# Substitutions in a minibinder against a Ligilactobacillus flavin reductase

A largely helical surface that mixes charged, polar and nonpolar side chains poses a chemical problem: a binder must cover the greasy patches without depriving their polar neighbors of hydrogen bonds. Here that surface belongs to a flavin reductase from Ligilactobacillus, and the binder is a 93-residue miniprotein. All structures and effects on binding are computed, not measured.

Target sequence: MKIIEIVGTNSAGSYNRKLLKYMQQRYSSKDCELSVYEIDALPLFSVSLLQGELPESVKDLYEKVMDADAVVISTPEYDHAITAALKSALEWLSCKKELLFHKPVMIVGTSLGNQGTSRAQDSLRQILNSPGLCADVLAGHEFLLGHCKQQFNDDGTLNDEGTASFLDECFTAFLRSIQLHQLQQKEHVA

Starting binder: MSEKLSVSQIIHSDGTIKASSKKVAKKYLEYAKENGIDFSVSVSKETGIPSIKLPKIKLSAEGIAKFLESAFGAKVKEVEKLLDSFFVAKFEL

Backbone model:
Amino acid sequence: MKIIEIVGTNSAGSYNRKLLKYMQQRYSSKDCELSVYEIDALPLFSVSLLQGELPESVKDLYEKVMDADAVVISTPEYDHAITAALKSALEWLSCKKELLFHKPVMIVGTSLGNQGTSRAQDSLRQILNSPGLCADVLAGHEFLLGHCKQQFNDDGTLNDEGTASFLDECFTAFLRSIQLHQLQQKEHVA
Amino acid sequence: MSEKLSVSQIIHSDGTIKASSKKVAKKYLEYAKENGIDFSVSVSKETGIPSIKLPKIKLSAEGIAKFLESAFGAKVKEVEKLLDSFFVAKFEL
């Protein structure tokens, strides 16, 4: 099983990258590979860039998403929404519907304030539900981590066992959704 | 009076346990030292999180529960096998 973890910002110091690296360390095994994916190399989406050879960074994104069984997306909250960088990445992905069409997606987020990126995550669910993306976003298990500077030990682990336990619960639900999705793909529905 | 800490621990199919926090990691290492338990420990260069590989336990719900009870004196509530790749153990300290 391959899970791509998209860092929903191009900011080098983001705790949303730190969260995904924690998940990679915690959940990766020989049977379940989590890979952290940076979006900072992607050009800003433009329809004019579709008319020639796609940028190499876009081809790489397409290859890695196509090869993945599932996607984790982390996002900060910029002005009640996702980042411009993440929105641009999703616009690129929407140009090839088969990339995310019914692909399992888990959303996580961490913020400096109390809200844990809740409004950005609501916006992201609406975007992923659009016909051009049509992703299967995990329902009912929302990971919203407020006060991000106070949540991590110096070693990058979460310092609260309750928070870590809730992330495990969310990730376990995600693994079950991936398994159900794979069973549906094996069973051709007429 | 006493505070109970609920913990969820991932156990990988190769017998690897990655501590959920630095506090839990310290308890694993202290128990290993106190009881002379022979298992390998590695520390991630990127995260600093210790990983403990279990050399000779039964990787089953029962074997994992017995280990966690030994390691922490934990009250194990549940051990579930998921995707033939993971166990999730829920317990109180």

Each trial makes substitutions in the binder and is compared with the reference, the best design so far.

## Trial 1: Ser21Val/Leu82Lys

In the model, Ser21Val/Leu82Lys renders the binder far less sticky, with no reliable placement. In the reference, loop residue Ser21 hydrogen-bonds to target Glu161, and strand residue Leu82 rests against target Thr172, Leu175 and Arg176. Valine lacks the hydroxyl and lysine brings positive charge toward the arginine, so either could be responsible.

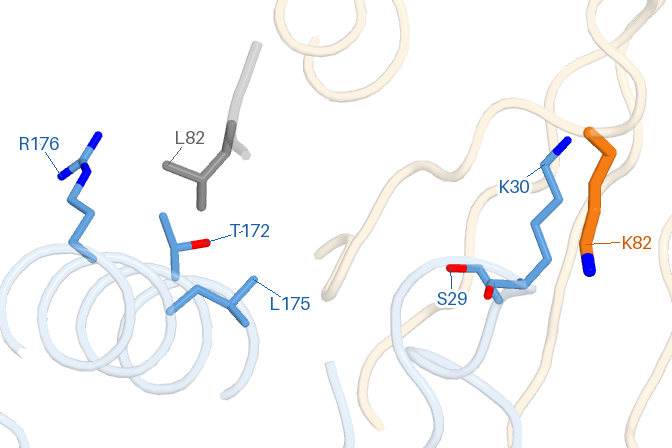
Leu82Lys overlaid on the earlier design's pose near target Thr172, Leu175 and Arg176, with the old side chain gray, the new one orange and target residues blue. The close-ups each come from a single predicted structure, whose polar contacts are dashed; a bond that most other predictions lack is treated as absent in the text.

## Trial 2: Leu82Gly

Modeling suggests that with Leu82Gly the binder loses affinity, and its pose becomes uncertain. Glycine removes the side chain that covers target Thr172, Leu175 and Arg176, and may also loosen the strand.

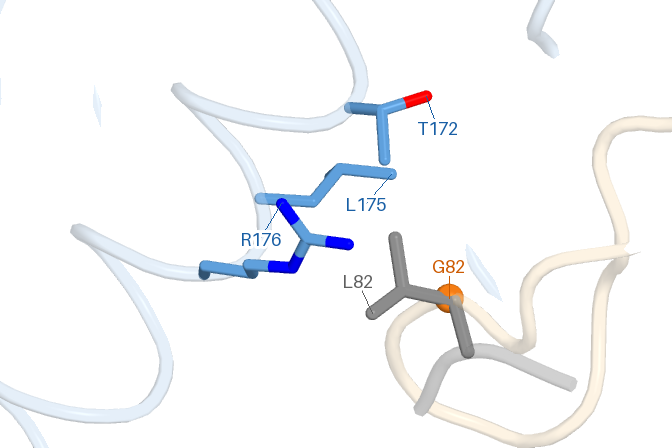
Leu82Gly beside target Thr172, Leu175 and Arg176.

## Trial 3: Ser44Asn/Leu82Ile

When Ser44Asn/Leu82Ile is modeled, the complex is about as stable as before. Asn44, like the serine, only grazes target Gln25. Ile82 keeps target Leu175 and Arg176 but loses Thr172, while binder Phe86 leaves target Tyr27. A similarly sized aliphatic group seems adequate at 82, but the reference stays.

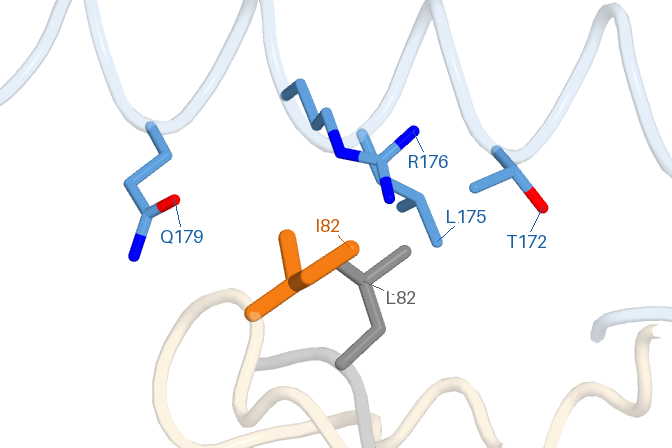
Leu82Ile with target Thr172, Leu175, Arg176 and Gln179.

## Trial 4: Ser6Gln

Ser6Gln is predicted to make the binder much less sticky, leaving no dependable pose. Ser6, on the first strand, merely brushes target Glu161, so lost contacts explain little. The longer glutamine may not fit.

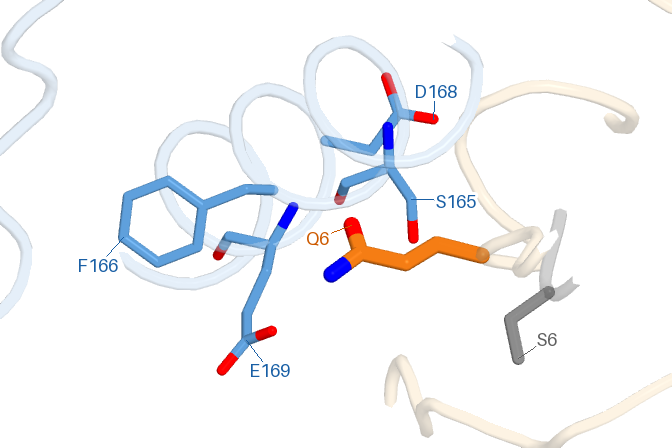
Ser6Gln overlaid on the earlier pose near target Ser165, Phe166, Asp168 and Glu169.

## Trial 5: Ser8Thr

Calculations indicate that with Ser8Thr the binder gains a great deal of affinity. Ser8 lies against target Ser165 and Asp168, hydrogen-bonding to Asp168 and, through its backbone, to Arg26. Thr8 instead makes a backbone hydrogen bond to Ser165 and contacts Asp168 and Glu169, while binder Ser21 releases target Glu161. Threonine's branching favors strand geometry and may seat this segment better. This variant becomes the reference.

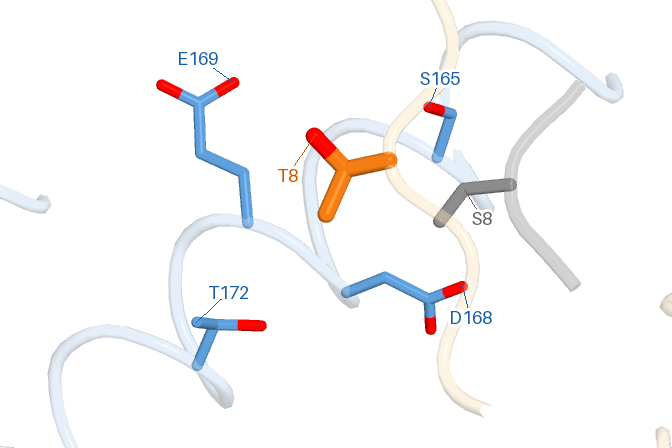
Ser8Thr with target Ser165, Asp168, Glu169 and Thr172.

## Trial 6: Ile10Arg/Ser21Leu

Once Ile10Arg/Ser21Leu is modeled, the complex is severely destabilized and has no clear pose. Strand residue Ile10 sits against target Tyr27, Asp168 and Phe171, whereas Ser21 now only skims the loop around target Thr157. Burying arginine's charge where isoleucine fits is a plausible cause, though Leu21 may contribute.

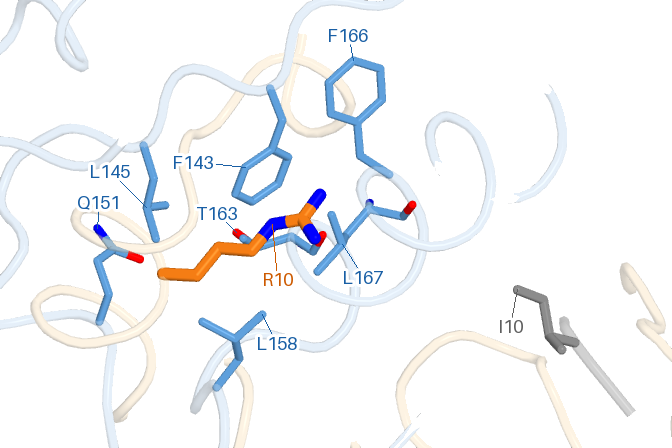
Ile10Arg overlaid on the earlier pose near target Phe143, Leu145, Phe166 and Leu167.

## Trial 7: His12Lys/Ile49Lys

By prediction, His12Lys/Ile49Lys leaves the binder far less sticky and without a settled position. Strand residue His12 hydrogen-bonds to the backbone of target Arg26 and leans on Tyr27 and Ser29. Loop residue Ile49 covers target Gln25 and Thr157. Flexible, charged lysines probably substitute poorly for such compact side chains, but their effects cannot be separated.

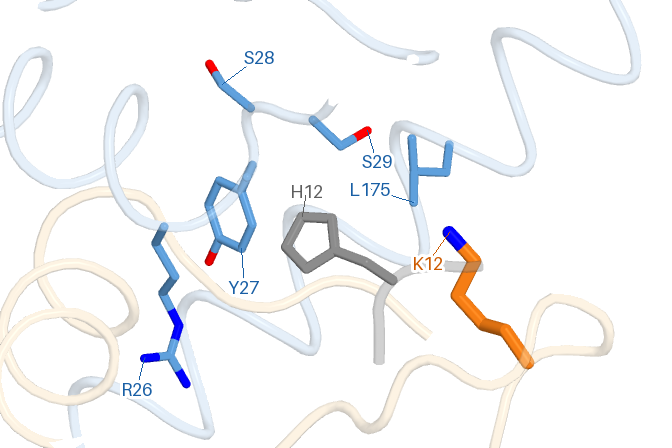
His12Lys overlaid on the earlier pose near target Arg26, Tyr27, Ser28 and Ser29.

## Trial 8: Ser20Thr/Lys90Tyr

With Ser20Thr/Lys90Tyr, modeling points to a large loss of affinity and no trustworthy pose. Loop residue Ser20 lightly touches target residues including Tyr22, Arg26 and Glu161, so an extra methyl might crowd it. Tyr90 removes a positive charge from near target Arg176, but any relief from repulsion is outweighed.

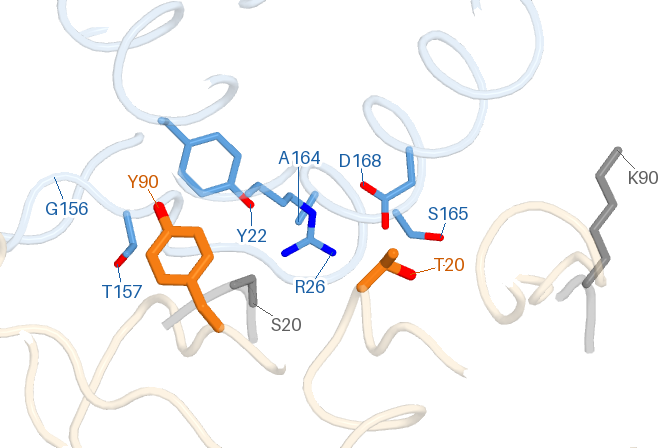
Ser20Thr/Lys90Tyr overlaid on the earlier pose, with target Tyr22, Arg26, Ala164 and Asp168.

## Trial 9: Thr47Ile/Ile49Val

When Thr47Ile/Ile49Val is modeled, the complex is stabilized. Thr47 contacts target Gln25, whereas Ile47 also reaches Lys21 and Gly156. Val49 keeps Gln25 and trades Thr157 for Tyr22 and Arg26. Binder Ser20 gains a backbone hydrogen bond to target Tyr22, while Thr8 loses its bond to target Ser165. Together, the branched side chains appear to fit the loop against the target's ring and the carbon stems of its polar residues. Both are carried forward.

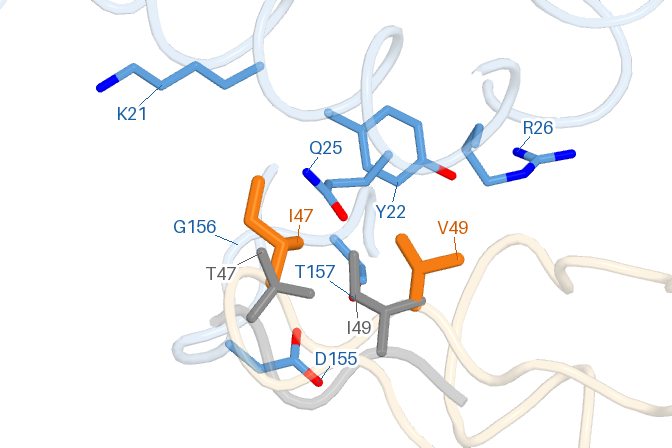
Thr47Ile/Ile49Val with target Lys21, Tyr22, Gln25, Arg26 and Gly156.

## Trial 10: Glu46Asp/Leu83Glu

In simulation, Glu46Asp/Leu83Glu makes the binder much less sticky. Position 46 shifts its faint contact from target Gln25 to Asp155, a like charge. Loop residue Leu83 nestles among target Met1, Leu175, Ile178 and Gln179. Glu83 loses Leu175, although it hydrogen-bonds to the Gln179 backbone, and binder Ala19 gains a backbone bond to target Arg26. A carboxylate in that greasy patch is probably costly, though Asp46 may share the blame.

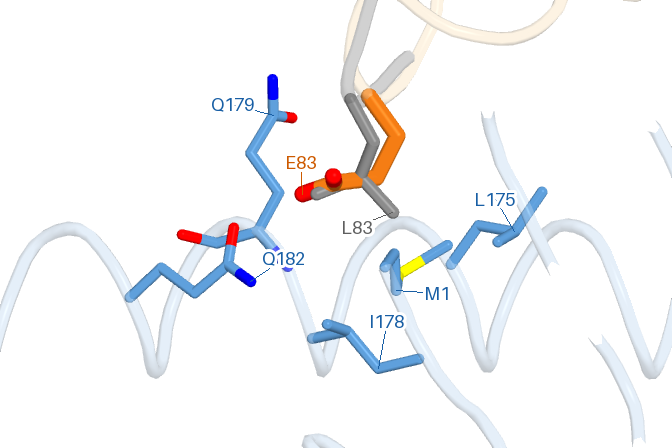
Leu83Glu with target Met1, Leu175, Ile178 and Gln179.

## Trial 11: Pro50Ile

Modeling suggests that Pro50Ile costs the binder affinity. Neither residue at this strand position steadily touches the target. Binder Ser20 loses its bond to target Tyr22 and binder Lys27 its salt bridge to target Glu161, despite new contacts from binder Ala19, Ser21 and Ser44. Proline's rigidity may hold the preceding loop in place.

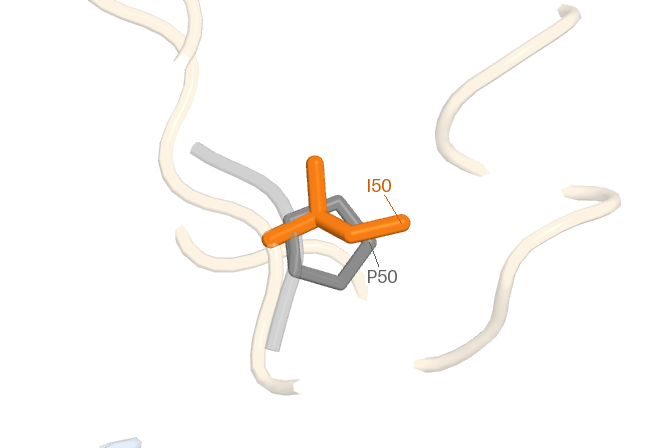
Pro50Ile, with no target residue close enough to be drawn.

## Trial 12: Gly48Thr/Leu82Tyr

With Gly48Thr/Leu82Tyr modeled, the complex is strongly destabilized and its arrangement is uncertain. Gly48 forms a backbone-to-backbone hydrogen bond with target Asp155, possibly in a loop conformation that threonine disfavors. Tyrosine may also be too bulky for Leu82's place against target Leu175 and Arg176.

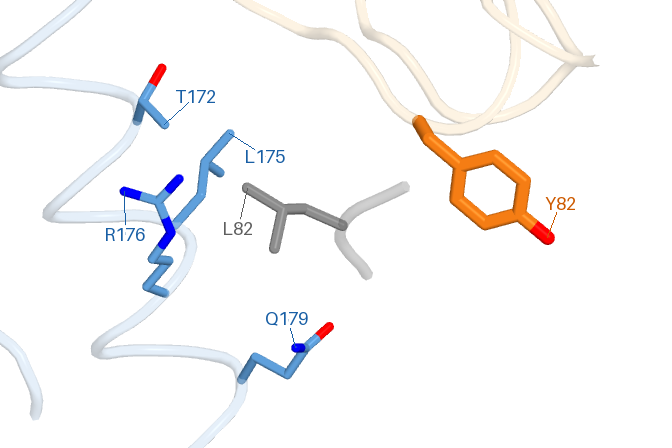
Leu82Tyr overlaid on the earlier pose near target Thr172, Leu175, Arg176 and Gln179.

## Trial 13: Thr8His/Leu82Lys

Thr8His/Leu82Lys yields a binder predicted to be far less sticky, with no credible pose. Thr8 now only brushes target Ser165, Asp168, Glu169 and Thr172, but a ring may overfill its space. Lys82 again brings charge toward target Leu175 and Arg176. As in trial 1, the lysine is suspect but is not tested alone.

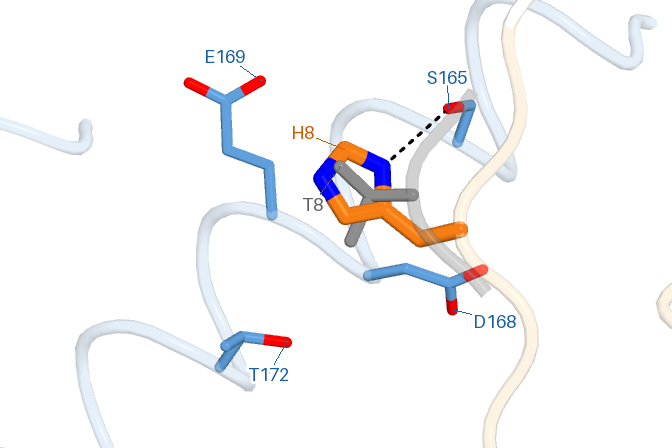
Thr8His with target Ser165, Asp168, Glu169 and Thr172.

## Trial 14: Val24Gly/Leu83Phe

Calculations suggest that with Val24Gly/Leu83Phe the binder gains affinity. Helix residue Val24 presses on target Glu161, which Gly24 hardly reaches. Phe83 keeps leucine's neighbors, target Met1, Leu175, Ile178 and Gln179, but loses the backbone bond to Gln179. Binder Thr8 and Ile10 gain backbone hydrogen bonds to target Ser165 and Asp168, respectively, as contacts with the target's Ser28 to Asp31 loop fall away. The ring may fill its patch better, or glycine may let the binder settle closer. Both substitutions enter the reference.

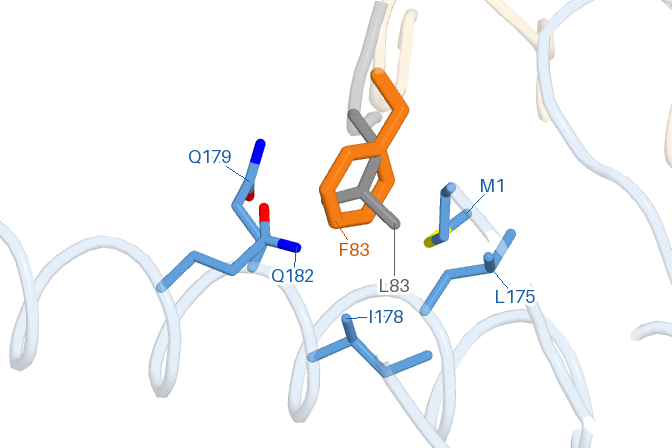
Leu83Phe with target Met1, Leu175, Ile178, Gln179 and Gln182.

## Trial 15: Ser20Asn

When Ser20Asn is modeled, the complex is greatly destabilized. Ser20's backbone hydrogen bond to target Tyr22 gives way to an Asn20 bond to Arg26 and contacts with Glu161 and Ala164. Binder Ser44 also loses its bond to target Gln25. The larger side chain probably displaces the loop, a reading consistent with the earlier threonine variant.

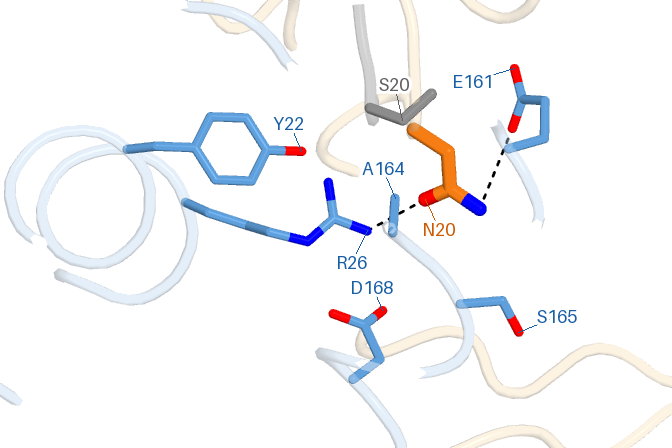
Ser20Asn with target Tyr22, Arg26, Glu161 and Ala164.

## Trial 16: Pro50Ile

On the current reference, Pro50Ile again renders the modeled binder less sticky. Position 50 still has no steady target contact, yet binder Ser20 once more loses target Tyr22, and binder Ser44 lets go of target Gln25. The repetition supports an indirect, structural role for proline.

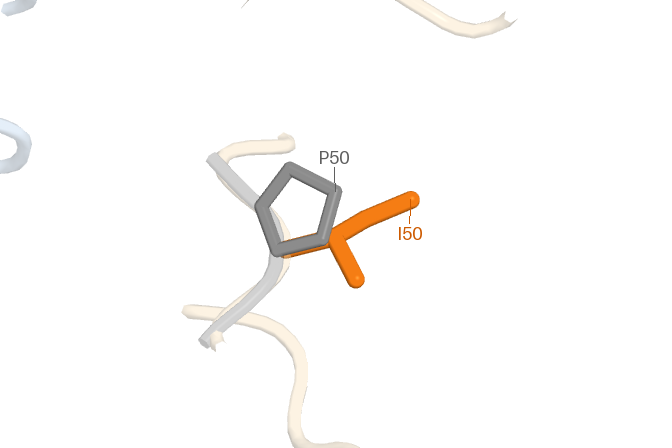
Pro50Ile, with no target residue within drawing range.

## Trial 17: His12Glu/Val88Gln

Modeling indicates that with His12Glu/Val88Gln the binder loses much of its affinity and has no well-defined pose. Glutamate cannot donate His12's hydrogen bond to the target Arg26 backbone, and lacks a ring to lay against Tyr27. Glutamine puts a longer polar group where strand residue Val88 meets target Thr172. Either could account for the result.

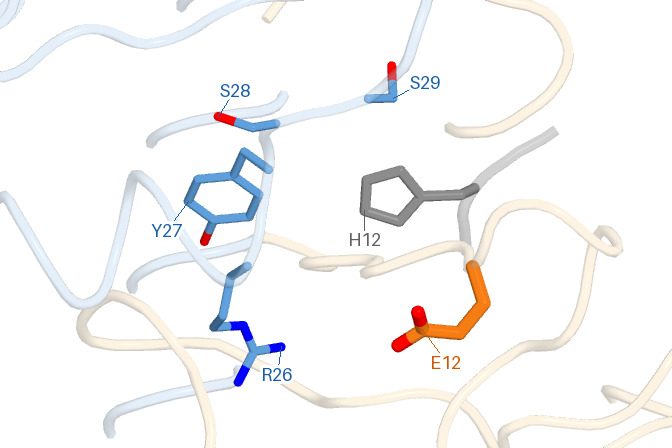
His12Glu overlaid on the earlier pose near target Arg26, Tyr27, Ser28 and Ser29.

## The final design

The best design, from trial 14, carries Ser8Thr/Val24Gly/Thr47Ile/Ile49Val/Leu83Phe. It is predicted to bind far better than the starting binder, and its interface is modeled with confidence.

Final binder: MSEKLSVTQIIHSDGTIKASSKKGAKKYLEYAKENGIDFSVSVSKEIGVPSIKLPKIKLSAEGIAKFLESAFGAKVKEVEKLFDSFFVAKFEL

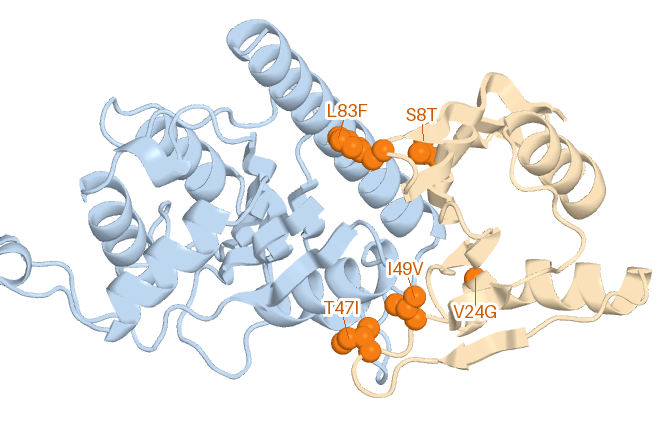
The final complex, with the target pale blue, the binder pale orange and side chains that differ from the start as orange spheres.

## What this target wants

The predictions favor nonpolar side chains along the target helix bearing Phe171, Leu175 and Ile178: binder Ile10, leucine or isoleucine at 82, Phe83, Phe86 and Val88. Around target Lys21, Tyr22 and Gln25, they favor Ile47 and Val49 together, with Gly48 bonding to target Asp155 and Pro50 apparently bracing the loop. Phe83 is supported only in combination with Gly24.

Among polar positions, the models prefer threonine at 8 to meet target Ser165, serine at 6 and 20, and histidine at 12 beside the target Arg26 backbone. Salt bridges from binder Lys27, Glu46 and Glu80 to target Glu161, Lys21 and Arg176, respectively, complete the modeled interface, though none is tested alone.

The predictions argue against enlarging Ser6 or Ser20, stripping the side chain from 82, or replacing Pro50. They also caution against charged residues at 10, 12, 49, 82 and 83, although that evidence comes entirely from paired substitutions.